Substitutions in a nanobody against a GatB/YqeY domain protein

A protein surface rich in lysine poses an awkward chemical problem. Each lysine offers both a positive charge and a greasy stalk, but it is flexible and already comfortable in water, so a binder must repay the cost of pinning it down. The site here, on a GatB/YqeY domain-containing protein from Erysipelotrichaceae, was mostly helical and mixed lysines with other polar residues and a few hydrophobic ones.

Target sequence: MSFLDTLRKDKMEALKNKDTVKNGVCSLLISAIALKEKEGHAELSDDEAMSYVQKELKQTKEALSLTPADRMDLIEETKRKIEILEAYLPKQMSADELRAAILEILEEKQLERSNKSKGILIKETLARYPGKTDGKAVNQALAQLLK

Starting nanobody: QVQLVESGGGLVQAGDSLRLSCAASGRTDDIMAIAWFRQAPGKEREFVAAIEWYLDTTYYADSVRGRFTISKDNAKNTVNLRMNSLKSEDTAIYYCAADTNDDLDFSRNAREYDYWGQGTQVTVSS

Modelled complex:
């Protein structure tokens, strides 16, 4: 069962349960993924589809930070959206796991252990571990390694 | 410390194009995002566009989407804002700003940016 099939199943279950927030999140993700598949004339892999979950999560967290404190209805709804989106992501890598992964990339690509390699390391780590880490975690791990 | 210098502002007519540049220097490895903000007379500073420094993902305010393009020249540590189809509503002082937080992300909120240029005036006559 593809990730898109899972979203479609979850959308229908959310509709049946009258979970309007989850139904809306699933619908938005399905639409974004389906549009991309139409444009590319090919099914997205689960890793490619996962990037849409990460993008939506990032945007939803920003919306939360910009929401006025006196709009508790919007704050609660947005927190629920974040919760739903995070549940679609795999288990997150620890800081130790990230540092080990970055050291492996350094060795494989014979890269200098310095800030000169920072851009390549960021891109490669995020590409290898889709959904399992984020930019903040990767950057924090790099700061420790590139002292 | 990061230093930012804007250039490229000026007086143009509605419908014209203009290119702004933001040259970054100093500890540019610390930059996570570069954003352009603008401030029209009597108004608050508003978000225009941003680019993630390492990931190159771009973001735009709705008022400029499709007309403005942000890009980065890695060789020069310069971020450019190509402004097409300019309108009188685009008249403002344009500022570039750098986010040096430990997050790779961008923000639409000016308070999240640590370093600012001095600004460059863009005036669009009708």

Residues are numbered sequentially along each chain, not by an antibody scheme. All structures and binding changes below were computational predictions, not experimental observations.

At the start, the binder's CDR2 laid Y54 and L55 on a target patch that included I122 and L126. From CDR3, L104 also touched target I122, D102 hydrogen-bonded to target N139 and Q140, and D105 paired with target K58. Each mutant was made from, and compared with, the best design so far, called the reference. Substitutions always name binder residues.

Y59I/D103N gave a binder predicted to be looser than the reference. Y59 in CDR2 had made no steady contact, and D103 in CDR3 had only grazed target K136. The mutant had no reliable pose. Removing a negative charge near a lysine may have hurt, but such sparse contacts did not explain the result, and the mutant was dropped.

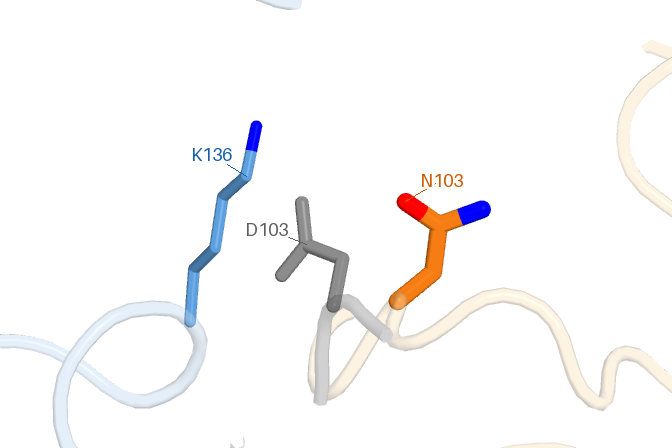
D103N near target K136, with the mutant laid onto the earlier pose; close-ups show the old side chain in gray, the new in orange and target residues in blue. Here and below, any dashes link polar atoms that lie close in one sampled model; the text goes by what most predictions agree on, which may be fewer bonds.

Y59F/D105Y was, as I read the prediction, a gain for binding. F59, lacking tyrosine's hydroxyl, now rested on target K55. In CDR3, Y105 gave up the aspartate's salt bridge but lay against target Q54, K55, K58 and G135, hydrogen-bonding to Q54 and, through backbone, to K58. Binder D99 took up a salt bridge with K58, while binder D29 lost its bond to target N115. Aromatic rings plausibly suited the lysine stalks, though neither substitution could be credited alone. This mutant became the reference.

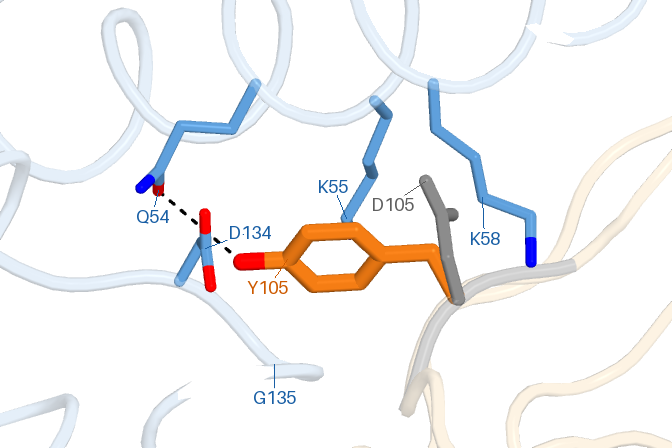
D105Y among target Q54, K55, K58, D134 and G135, with the old binder laid onto the new pose.

Introduced into this binder, D102T/F106Y was a predicted setback. D102 had leaned on target K136 and hydrogen-bonded to N139 and Q140, while F106, also in CDR3, had made a backbone hydrogen bond to target Q59. No dependable pose emerged. Threonine may have been a poor stand-in for the carboxylate, or the added hydroxyl at 106 may have been unwelcome. The reference stayed.

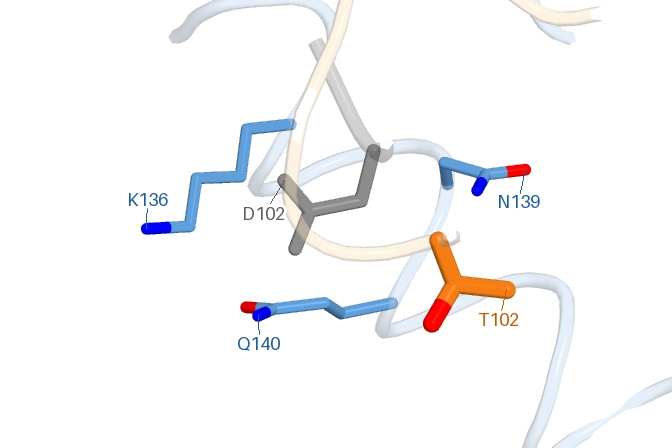
D102T beside target K136, N139 and Q140.

Against the reference, E52D/D99Y was predicted to leave a far poorer binder. E52 in CDR2 had formed a salt bridge with target K55, and D99 in CDR3 another with K58. The mutant could not be placed with confidence. Shortening one acid and replacing the other probably disturbed charge pairing with these lysines, and neither substitution was kept.

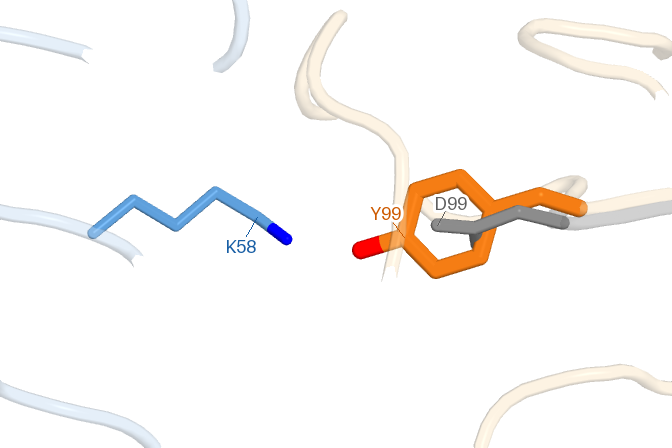
D99Y near target K58.

In the Y54V/E112D mutant, the computed interaction was greatly weakened. The binder's Y54 had covered target K118 and I122, a span that the small, branched valine was unlikely to match. E112 in CDR3 had sat against the like-charged target E62, and aspartate retained that charge. With no trustworthy pose, the lost ring was only a suspect, and the mutant was set aside.

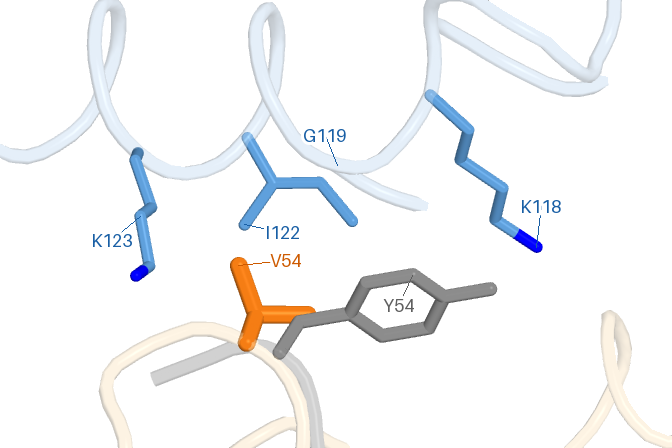
Y54V near target K118, G119, I122 and K123, with the mutant laid onto the earlier pose.

Taken on its own, D103M appeared in the prediction to disfavor binding. In this reference, D103 lay against target K58 and K136 and formed a salt bridge with K58. The methionine mutant had no settled pose, suggesting that hydrophobic bulk could not replace an acid between two lysines. D103 stayed.

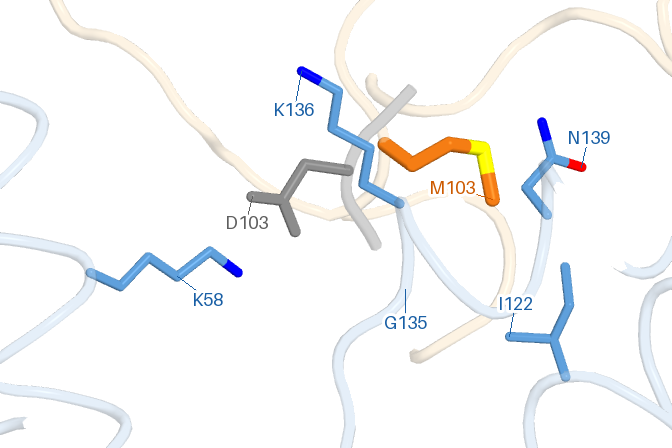
D103M with target K58, I122, G135, K136 and N139.

With L104I, the binder was predicted to hold the target more tightly than the reference did. Leucine had touched target I122 and G135; isoleucine kept both and also reached V138 and N139. Binder L55 gained contact with target I122 and K123, and D103 bonded to the backbone of target K136, although Y105 lost its bond to target Q54. Since the two side chains are isomers, the benefit presumably came from shape, with branching nearer the backbone fitting this patch better. This mutant became the reference.

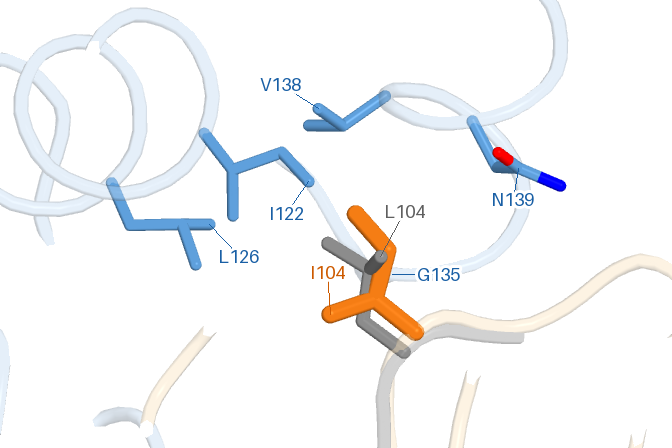
L104I against target I122, L126, G135, V138 and N139.

D99P/I104L was, by my reading of the prediction, a large loss for binding. Proline made no steady contact where D99 had paired with target K58, and the restored leucine kept target I122, G135 and V138 but lost N139. Reversing the previous gain probably contributed, as might the missing charge or proline's constraint on the CDR3 backbone. The reference was unchanged.

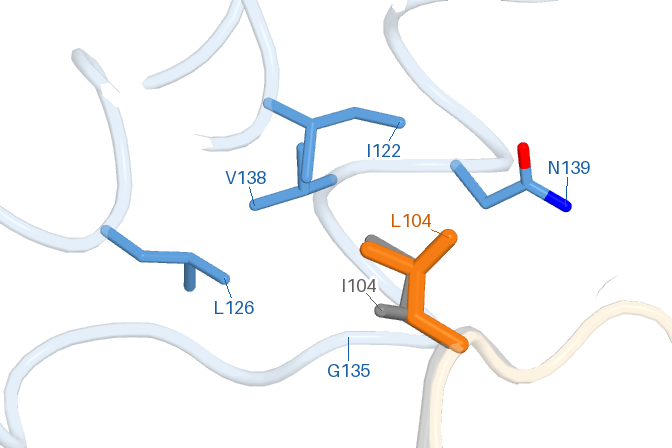
I104L against target I122, L126, G135, V138 and N139.

Brought into this binder, D29P/D56E was a predicted improvement. D29 in CDR1 had only brushed target N115 and K118, while D56 in CDR2 had formed a salt bridge with target K123. Neither new residue touched the target steadily, but binder D30 gained a salt bridge with K118. Proline may have reshaped CDR1 to present that neighbor, though the pair was never separated. Both substitutions entered the reference.

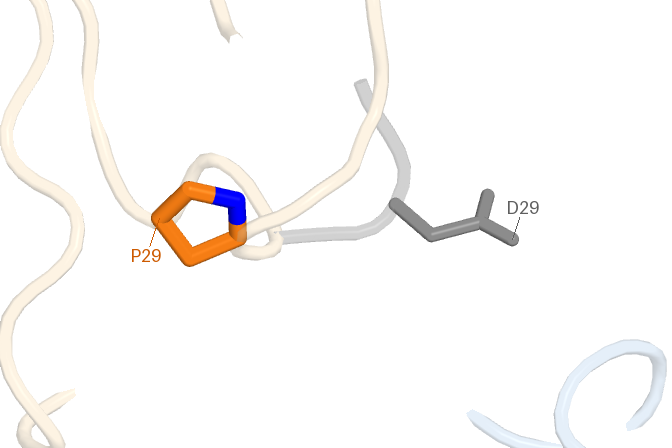
D29P, with the old binder laid onto the new pose and no target residue close enough to draw.

Compared with that reference, D103M/E112G was expected to bind far more poorly. D103 had touched target K58, G135 and K136, with a salt bridge to K58, and E112 had still faced target E62. No credible pose was found. Any relief from removing the like-charge pairing evidently failed to offset the lost aspartate or the flexibility of glycine. The mutant was discarded.

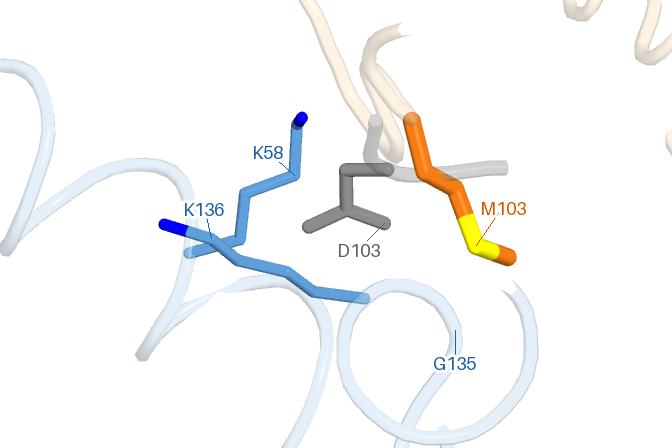
D103M near target K58, G135 and K136, with the mutant laid onto the earlier pose.

In the L55R/I104M mutant, the modelled interaction was much weaker. Binder L55 had rested on target I122, K123 and L126, and I104 on target I122, G135 and N139. The mutant's placement was uncertain. Arginine brought positive charge to a greasy patch beside a lysine, and methionine lacked isoleucine's compact shape. Either could have been costly, and neither was retained.

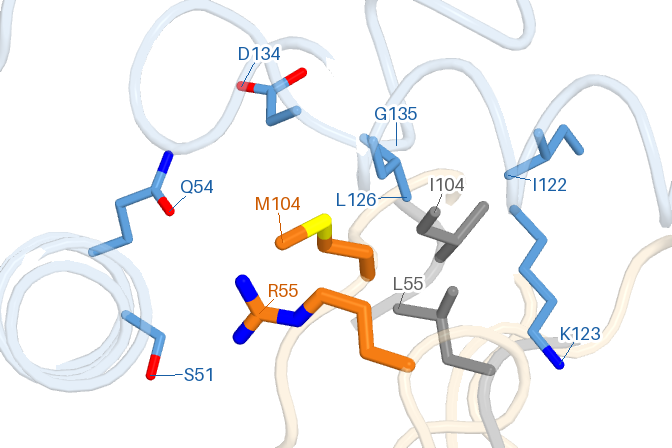
L55R/I104M with target residues including I122, K123, L126 and G135.

Taken as a pair, E52D/D102Q appeared in the prediction to disfavor binding strongly. The shorter D52 scarcely reached target K55, losing the salt bridge. Q102 kept the backbone hydrogen bond to target N139 but lost the contacts with K136 and Q140. Binder D30 and F59 also let go of their lysines, although binder T57 gained a bond to target K55. Reach at 52 and charge at 102 may both have mattered, and the reference stood.

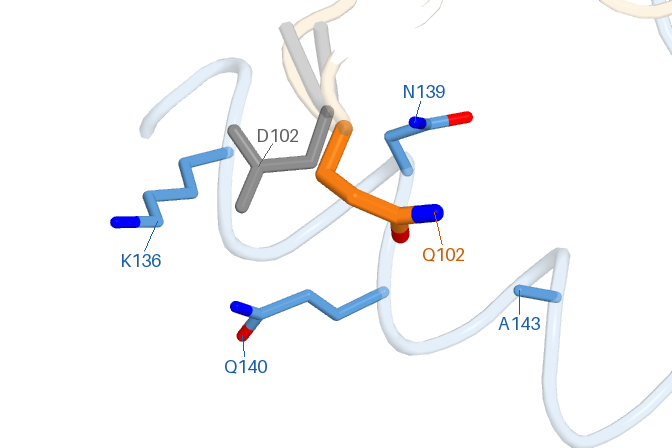
D102Q beside target K136, N139, Q140 and A143.

T57I produced a binder predicted to be far looser than the reference. T57 in CDR2 had made only glancing contact with target K55, and the mutant yielded no convincing pose. That contact hardly explained so large an effect. The hydroxyl may have supported the loop or an intermittent bond to K55, as seen in some other designs. Threonine was kept.

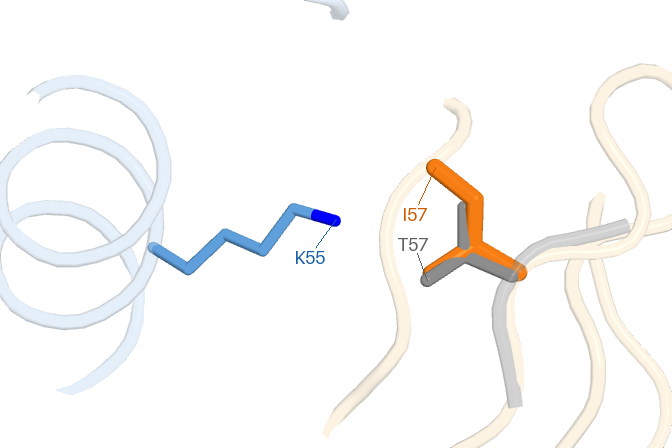
T57I near target K55, with the mutant laid onto the earlier pose.

Y54M/F59R was, as I see it, a large predicted loss. Binder Y54 had spread over target K118, G119 and I122, and F59 had lain on target K55. No firm pose remained. Both flat rings were gone, and arginine placed a positive charge beside a lysine, so there were plausible causes at each position. The mutant was not carried forward.

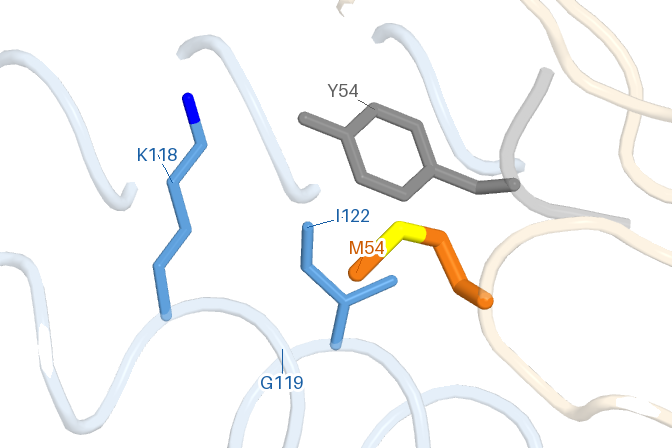
Y54M beside target K118, G119 and I122.

Placed in this binder, F59L/F106Y was a major predicted setback. Leucine kept position 59 hydrophobic but removed the ring that had met target K55. Tyrosine added a hydroxyl at 106, whose bond to target Q59 had involved backbone. The pose was unresolved, and since F106Y had again come with a partner, its share was unknown. The reference held.

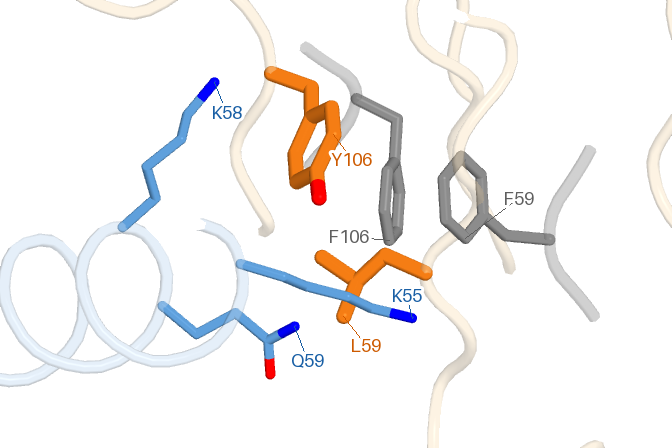
F59L/F106Y with target K55, K58 and Q59.

Against the reference, D103W/I104M was predicted to make a much poorer binder. Tryptophan put a bulky, neutral ring where D103 had paired with target K58, and methionine replaced the branched residue on target I122. The mutant had no reliable pose. Lost charge and altered fit were both reasonable explanations, and it was dropped.

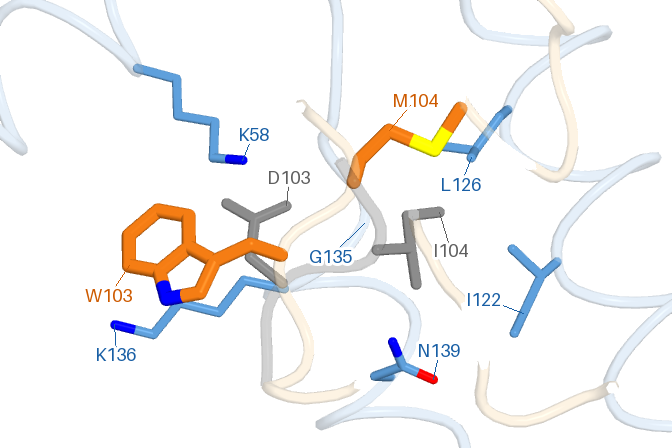
D103W/I104M among target K58, I122, L126, G135, K136 and N139.

In the D103M mutant of the current reference, the computed interaction was greatly weakened. The aspartate had lain against target K58, G135 and K136, forming a salt bridge with K58, and with methionine no pose could be trusted. This single substitution again pointed to a need for the acid, and D103 was retained.

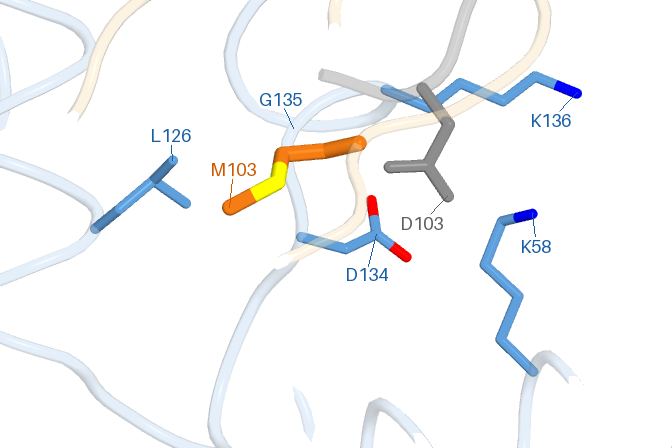
D103M with target K58, L126, D134, G135 and K136.

The best design overall carried D29P/D56E/Y59F/L104I/D105Y. It was predicted to bind far better than the starting nanobody, although its modelled interface was only moderately confident.

Final nanobody: QVQLVESGGGLVQAGDSLRLSCAASGRTPDIMAIAWFRQAPGKEREFVAAIEWYLETTFYADSVRGRFTISKDNAKNTVNLRMNSLKSEDTAIYYCAADTNDDIYFSRNAREYDYWGQGTQVTVSS

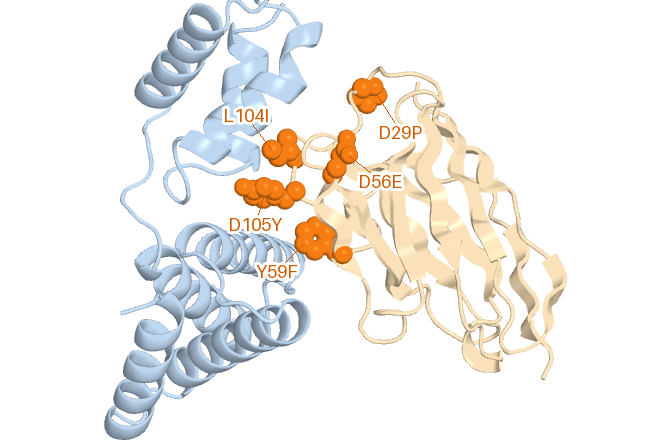
The final complex, with the target in pale blue, the binder in pale orange and side chains that differ from the start as orange spheres.

For this target, the predictions favored a snug hydrophobic contact surrounded by acids and aromatic rings. Binder Y54, L55 and I104 shared target I122, with isoleucine preferred over leucine at 104. The rings of binder F59 and Y105 lay along target K55, and Y105 also met K58. Binder D30, E52 and D103 paired with target K118, K55 and K58 respectively, while binder D102 held the polar edge at target N139 and Q140.

The predictions argued most directly against replacing binder D103 with methionine or T57 with isoleucine. On weaker evidence from paired substitutions, they also disfavored shortening E52, replacing D99 or D102, removing the rings at 54 and 59, adding a hydroxyl at 106, using methionine at 104, and putting arginine beside the target's lysines. Not every salt bridge needed preserving, since those from binder positions 56 and 105 disappeared in mutants with better predicted binding.